Student: What stands out at this site on the target, a STAS/SEC14 domain-containing protein from Cytophagales?

Tutor: A tyrosine on a target helix, surrounded by side chains from both helices of the minibinder. The structures and all effects on binding are a prediction model's estimates, not measurements.

Student: Here is the target: MITEVFSAPYATASYDSETLCITLVWNGSPTKDEYKQPFLAMIAFGRKTRVDSMLSDISQQGIISPDNRKWFEKEMMPQAVEAGLKRAAIVTNGNAFKLYYINLILSAVNKFPIVTKLFNKRPEAYEWLHSFQVAAVKK

And the starting binder, our first reference: NPEDKVQFYYMKGGEWRSTELSKKSAKKYNAFKKKHEKDLSADGEAIYEFSEELEELMDDILEEIDEEEAAQ

A model of the two together, with the target as the first chain:
């Protein structure tokens, strides 16, 4: 079952009930308010529905303001932890903007107990996220 | 000191890697972050200045990483 969690020109988020995973895909540079909207929608969704993991594809995302990066660390990440998020995969290429952005984001995320890994492409990221479900079932 | 110990993530051969930056590279990186804490505008002026300095910084860091790997 695929459920739409959020949809706008700048970002889409969908939930797969078979894998307990939200996939967030960014498109372009959101405004300061737009940046927050998919995260707030996913937090609200995760209060009513079990979400174990998240894939965030930022390959088409532009530069995010310092205010939004501070909000992400101080406001969004604690709520994600409280909602029960366990794992996150970030999908992006390695161009100069992404190198800088990734290093800022990982610096923030690594302060929290969410297992996070970087990927160049989505298939590898999904494979990694799903490997945790296989390991849990073996018991 | 947390600011002196920078774990840096980078792409090589289609894969993400990480390493602890040298003190020299960590200082350059942290100075860049402090200098460019401003919002990006729709006019793009900050983006252009930011882009040129950012590319130079990343090239310097990546070159040092490559040199350190070759010296092993």
């Amino acid at each position: 079952m695929i459920t739409e969690v959020f949809s706008a020109p700048y970002a889409t988020a969908s939930y797969d009930s078979e894998t307990l995973c939200i996939t967030l895909v960014w498109n372009g540079s959101p405004t300061k308010d737009e940046y927050k909207q998919p995260f707030l929608a996913m937090i609200a969704f995760g209060r009513k529905t079990r979400v174990d993991s998240m894939l965030s594809d930022i390959s088409q995302q532009g530069i995010i303001s310092p205010d939004n990066r501070k909000w992400f660390e101080k406001e969004m990440m604690p709520q994600a932890v409280e909602a029960g998020l366990k794992r996150a995969a970030i999908v992006t290429n390695g161009n100069a903007f992404k190198l800088y952005y990734i290093n800022l984001i990982l610096s923030a995320v690594n302060k929290f107990p969410i297992v996070t890994k970087l990927f160049n492409k989505r298939p590898e990221a999904y494979e990694w996220l799903h490997s945790f479900q296989v390991a849990a079932v073996k018991k | 000191n947390p600011e002196d110990k920078v774990q840096f993530y980078y792409m090589k051969g289609g894969e993400w890697r990480s390493t602890e930056l040298s003190k020299k590279s960590a200082k350059k990186y942290n100075a860049f972050k402090k200098k460019h804490e401003k919002d990006l505008s729709a006019d793009g002026e900050a983006i252009y200045e930011f882009s040129e300095e950012l590319e130079e910084l990343m090239d310097d860091i990546l070159e040092e990483i490559d040199e350190e790997e070759a010296a092993q």

The first candidate is L54F. The binder's Leu54, in helix 2, rests against that tyrosine, Tyr100, and the target's Ala96 and Phe97. Is the change worth keeping?

Tutor: No, predicted binding declines. Phe54 loses the target's Phe97, and the binder's Met58 loses Ala96 and Tyr100. The ring is probably too bulky here.

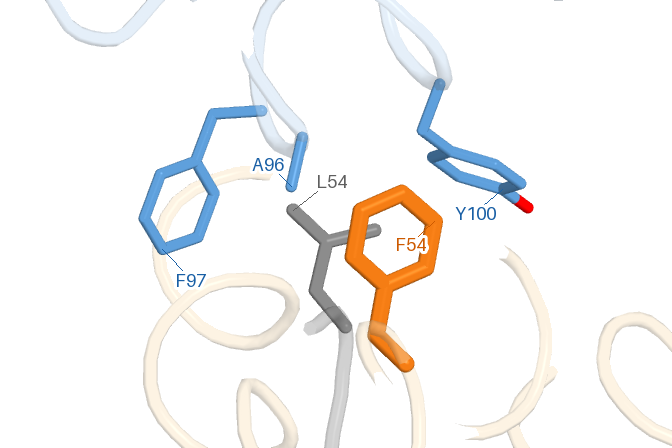
L54F beside target Ala96, Phe97 and Tyr100, with the old side chain gray, the new one orange and target residues blue. These views use one predicted model apiece and draw its polar contacts as dashes; the description keeps to bonds found in a majority of the models.

Student: Met11, in strand 1, lies against the target's Asn93, Gly94 and Asn120. Does M11P improve, impair or maintain binding?

Tutor: It likely improves it, giving a new reference. Proline only grazes the target, but the binder's Gly14 backbone and Trp16 now hydrogen-bond to Asn120, Trp16 giving up its bond to Thr92. Proline may stiffen this hairpin in a useful shape.

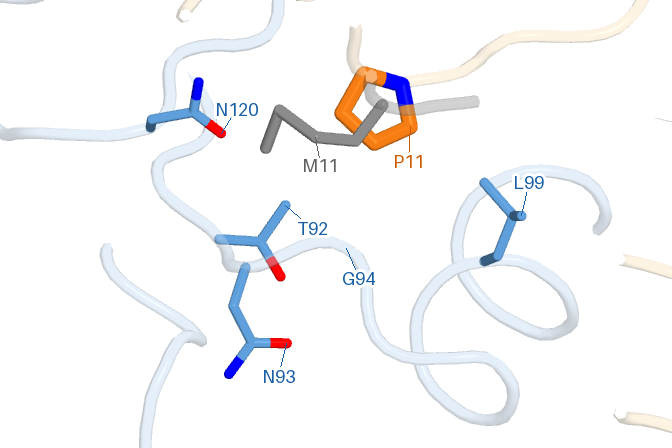
M11P with target Asn93, Gly94 and Asn120.

Student: In helix 2, Gly44's backbone now hydrogen-bonds to the target's Tyr101. How is binding affected by G44P?

Tutor: Hardly at all, in the prediction. Proline meets the target's Ser65 and Pro66 but loses the hydrogen bond, perhaps an even trade.

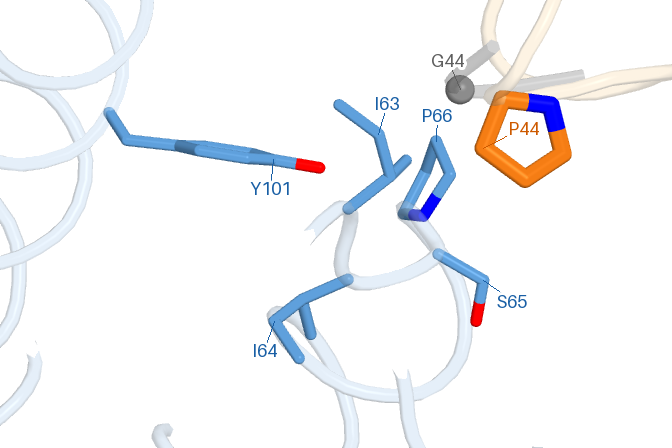
G44P with target Ser65, Pro66 and Tyr101.

Student: Ser41, in helix 1, brushes the target's Pro66. Is S41A favourable?

Tutor: It is predicted to be neutral. Alanine makes the same slight contact, so the hydroxyl seems to add little in this reference.

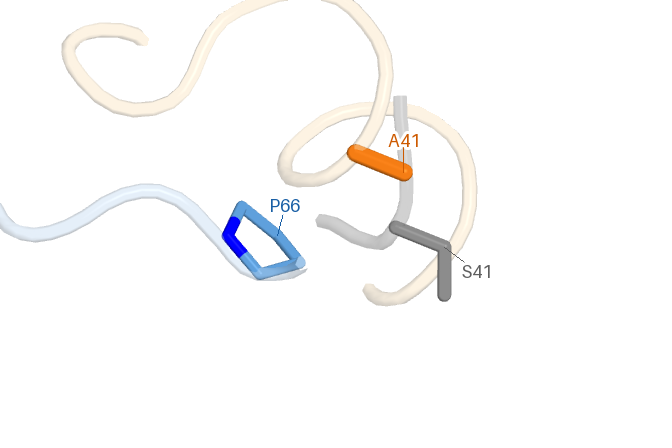
S41A with target Pro66.

Student: Phe8, in strand 1, sits against the target's Leu99 and Asn103. Would F8Y beat the reference?

Tutor: Probably not; it is expected to fall short. Tyrosine keeps both partners, while the binder's Met58 loses Ala96. The added hydroxyl may fit poorly, but the contacts don't settle it.

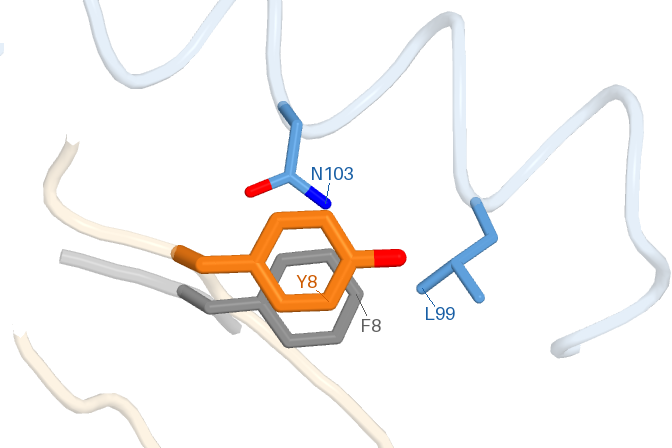
F8Y with target Leu99 and Asn103.

Student: Next come Y10E, K33V and M58F. Tyr10 grazes the target's Leu99, Lys33 leans on Tyr100, and Met58 covers Ala96, Leu99 and Tyr100. Does the complex tighten or loosen?

Tutor: The modelled complex loosens greatly, with no reliable placement of the binder. A charge near Leu99 or a ring crowding Ala96 might be responsible, but no change can be singled out.

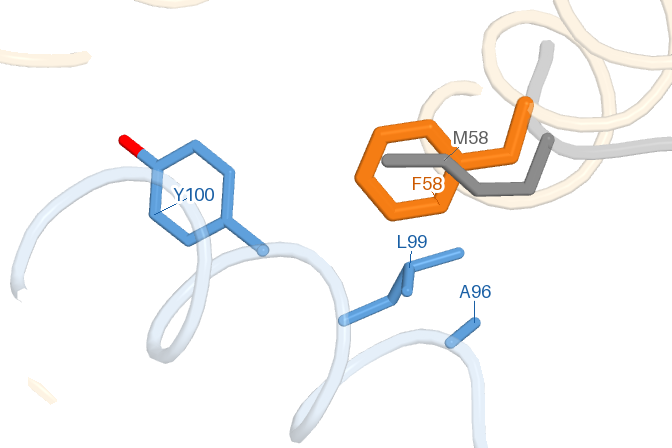
M58F with target Ala96, Leu99 and Tyr100.

Student: Gln7, in strand 1, skims the target's Asn103, and Ser51, in helix 2, touches Phe97. Are Q7K and S51R worth adopting?

Tutor: Yes, predicted binding improves, and both carry forward. Their partners stay the same, while the binder's Trp16 gains Asn93. Arginine can lie along an aromatic ring, which may suit Phe97, though either change could be responsible.

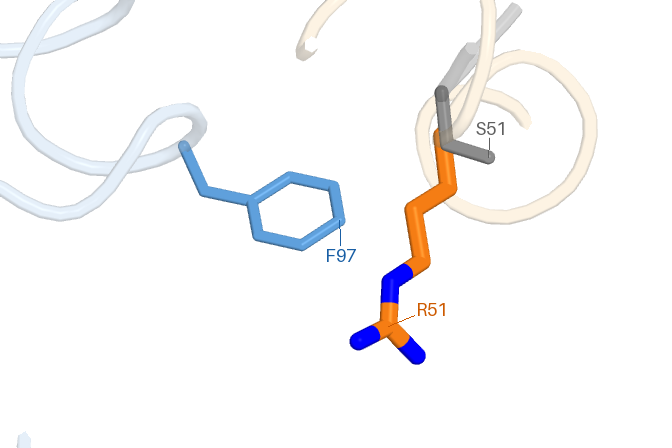
S51R with target Phe97.

Student: What is the estimate for K7R, E45M and Y48L? Lys7 skims the target's Asn103; in helix 2, Glu45 touches Ile63, and Tyr48 touches Ile63 and Phe97.

Tutor: They likely impair binding. All keep their partners, though the binder's Pro11 slips from Leu99. Leucine may cover this hydrophobic patch less well than a ring, but the contacts explain little.

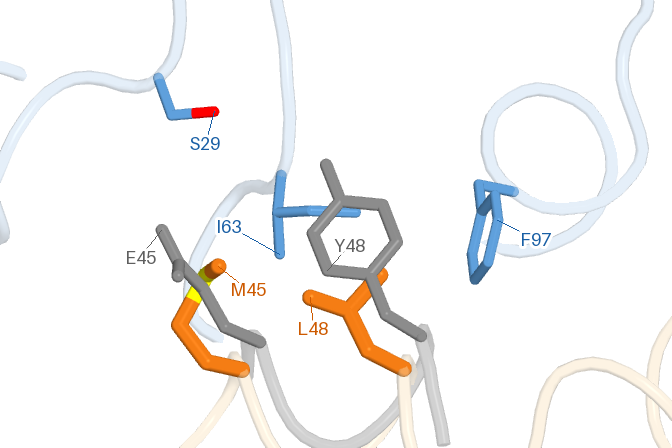
Y48L and E45M with target Ile63 and Phe97.

Student: In helix 1, Tyr29 lightly touches the target's Tyr100, Asn103 and Leu104, and Phe32 presses on Tyr100. Gly44 grazes Ile63, Pro66 and Tyr101. How do Y29L, F32M and G44A affect binding?

Tutor: Very negatively, by prediction. Leu29 and Met32 both reach Tyr100, while Ala44 has no lasting contact. Removing the aromatic rings around Tyr100 is a plausible cause, though not isolated.

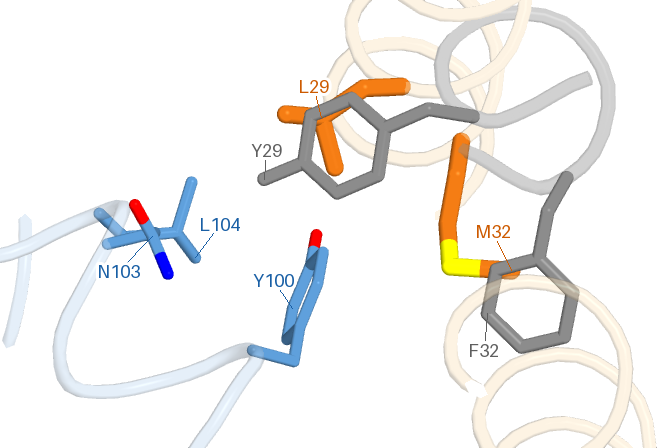
Y29L and F32M with target Tyr100, Asn103 and Leu104.

Student: Is Y29F favourable, given Tyr29's light contact with those same target residues?

Tutor: It is computed to be neutral, so the reference stays. Phenylalanine settles more firmly onto Tyr100, Asn103 and Leu104, but the binder's Trp16 loses Ile102 and its Lys33 shifts from Tyr100 to Leu104, perhaps cancelling the gain.

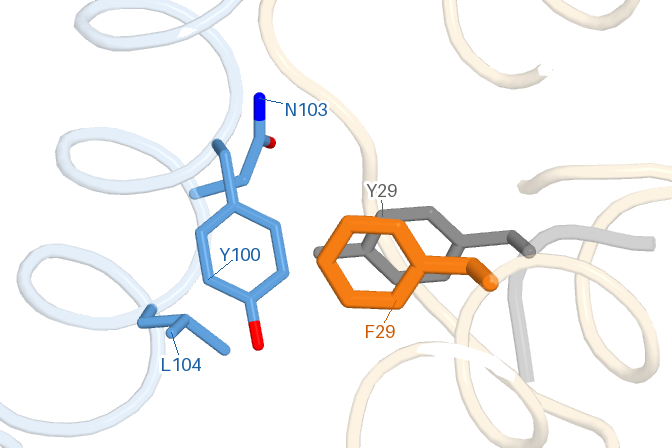
Y29F with target Tyr100, Asn103 and Leu104.

Student: Leu40 brushes the target's Pro66 and Tyr100, Ile47 fits against Ile63, Phe97 and Tyr101, and Arg51 lies on Phe97. Would L40V, I47G and R51K beat the reference?

Tutor: Probably not; predicted binding falls short. Val40 grazes Pro66 and Lys51 keeps Phe97, but Gly47 loses touch and the binder's Tyr48 leaves Phe97. Glycine plausibly opens a gap and destabilises helix 2.

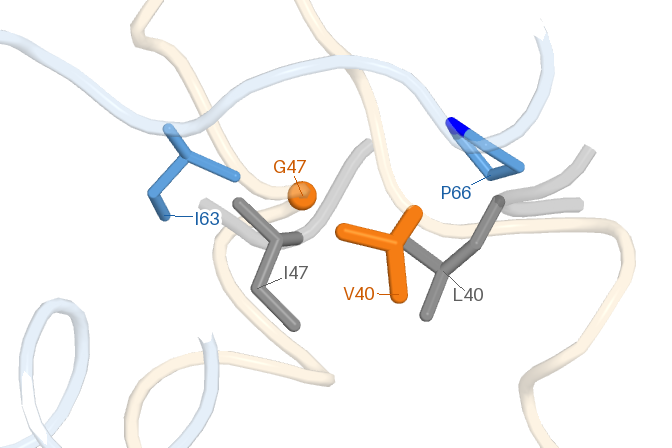
I47G and L40V with target Ile63 and Pro66, the old binder overlaid on the new pose.

Student: Now Y29F, G44P and Y48F together. Tyr29 skims the target's Tyr100, Asn103 and Leu104, Gly44 skims Ile63, Pro66 and Tyr101, and Tyr48 rests on Ile63 and Phe97. Tighter or looser?

Tutor: The modelled complex tightens, making this the reference. Phe29 packs more closely, Pro44 meets Ser65, and Phe48 keeps its partners. The binder's Glu37 gains Pro66 and a salt bridge to Lys70. Y29F and G44P were each neutral on earlier references, so the gain may come from Y48F or from the combination.

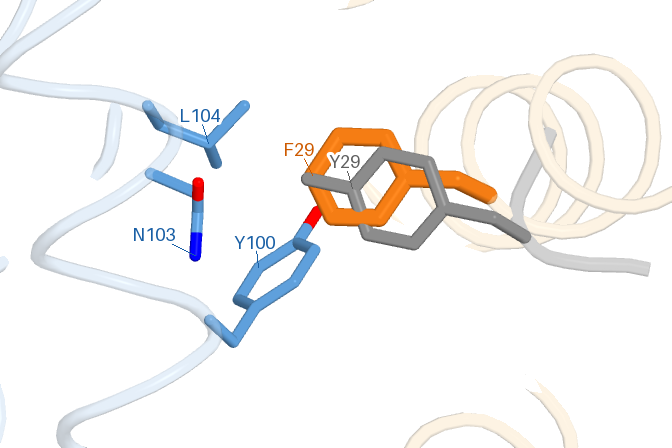
Y29F with target Tyr100, Asn103 and Leu104.

Student: Pro11 grazes the target's Gly94 and Leu99, Glu15 in strand 2 grazes Asn120, and Lys33 rests on Leu104. Are P11R, E15F and K33W worth keeping?

Tutor: No, predicted binding drops sharply. Arg11 hydrogen-bonds to Asn93's backbone and Asn120, Phe15 finds no stable partner, and Trp33 adds Pro66. Yet the binder's Glu37 loses Pro66, and its Ser41 loses a backbone bond to the target's Lys32. Tryptophan may displace its neighbours, and the hairpin may miss its proline.

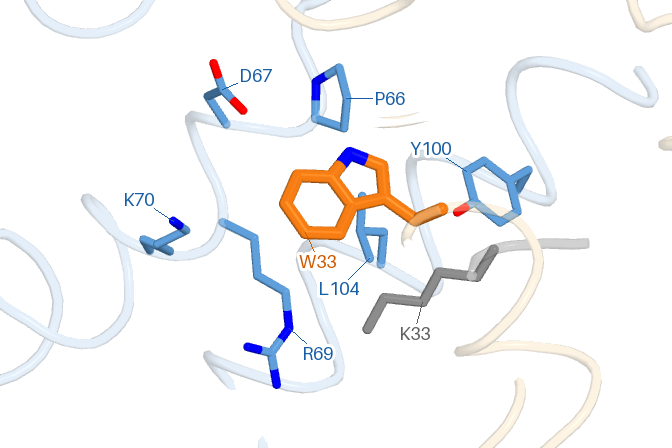
K33W with target Pro66, Lys70 and Leu104.

Student: What about F32I, S41L and I47V? Phe32 presses on the target's Tyr100, Ser41 now hydrogen-bonds to Lys32 and Asp67, and Ile47 touches Ile63 and Phe97.

Tutor: They likely impair binding severely. Ile32 hardly reaches Tyr100, Leu41 swaps the Asp67 bond for packing against Pro66 and Asp67, and Val47 keeps its partners. Both the lost ring and the lost hydroxyl could matter.

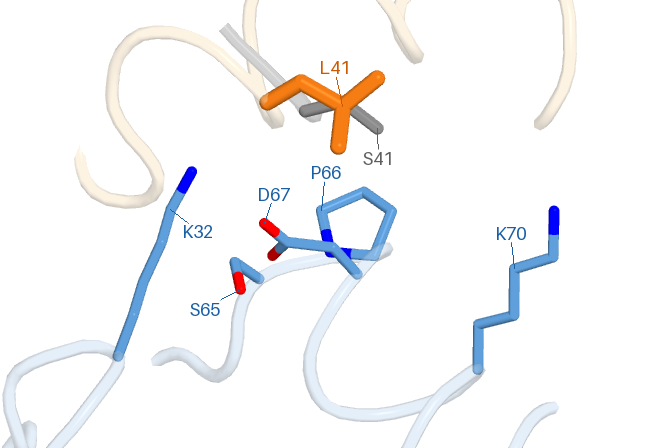
S41L with target Lys32, Pro66 and Asp67.

Student: Tyr9, in strand 1, lies on the target's Asn103, Leu106 and Leu118, hydrogen-bonding to Asn103 and Asn110. Pro11 grazes Gly94 and Leu99; Glu37 touches Pro66 and pairs with Lys70. How do Y9Q, P11Q and E37Y affect binding?

Tutor: Negatively, in the model. Gln11 bonds to Gly94's backbone and Asn120, and Tyr37 to Asp67, but the Asn110 bond and the salt bridge disappear. The new hydrogen bonds apparently don't repay the losses.

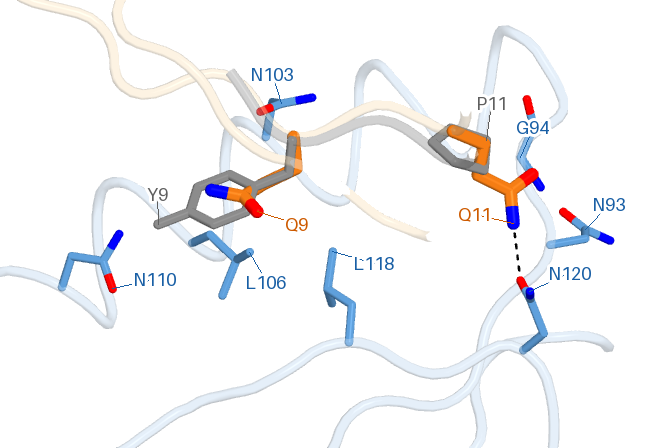
Y9Q and P11Q with target Gly94, Asn103, Asn110 and Asn120.

Student: Is I47L favourable, with Ile47 set against the target's Ile63 and Phe97?

Tutor: It is predicted to be neutral, so isoleucine stays. Leucine keeps both partners, suggesting that a similarly sized hydrophobic side chain suffices.

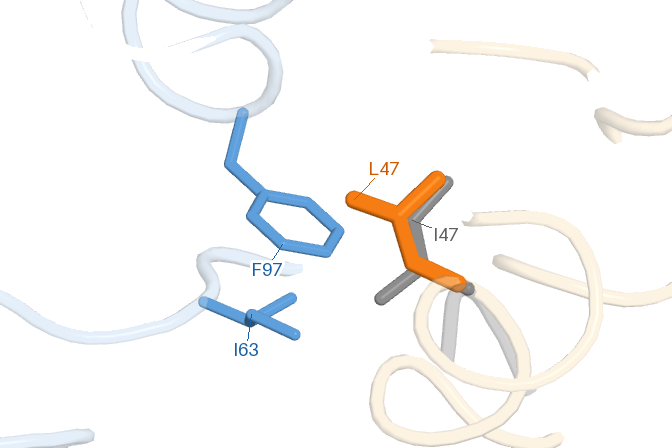
I47L with target Ile63 and Phe97.

Student: Which design is best overall?

Tutor: The one carrying Q7K, M11P, Y29F, G44P, Y48F and S51R, with a confidently modelled interface and far better predicted binding than the start: NPEDKVKFYYPKGGEWRSTELSKKSAKKFNAFKKKHEKDLSADPEAIFEFREELEELMDDILEEIDEEEAAQ

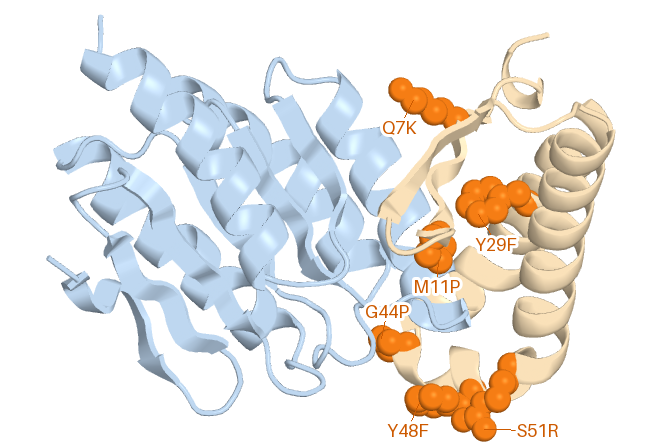
The final complex, target pale blue and binder pale orange, with changed side chains as orange spheres.

Student: So what does this target want?

Tutor: The predictions favour a hydrophobic wrap around its Phe97 and Tyr100: rings at binder positions 29, 32 and 48, leucine at 54, methionine at 58, and isoleucine or leucine at 47, with Arg51 alongside Phe97. In the hairpin they favour Phe8, Tyr9 reaching the target's Asn103 and Asn110, and Pro11, with Trp16 spread over Leu99, Ile102 and Leu118. At the edge, the binder's Glu37 and Ser41 complement the target's Lys70 and Asp67.

They disfavour phenylalanine at 54 and tyrosine at 8. Less certainly, since these changes came in groups, avoid losing the rings around Tyr100, putting glycine at 47, or replacing Pro11 just to gain hydrogen bonds.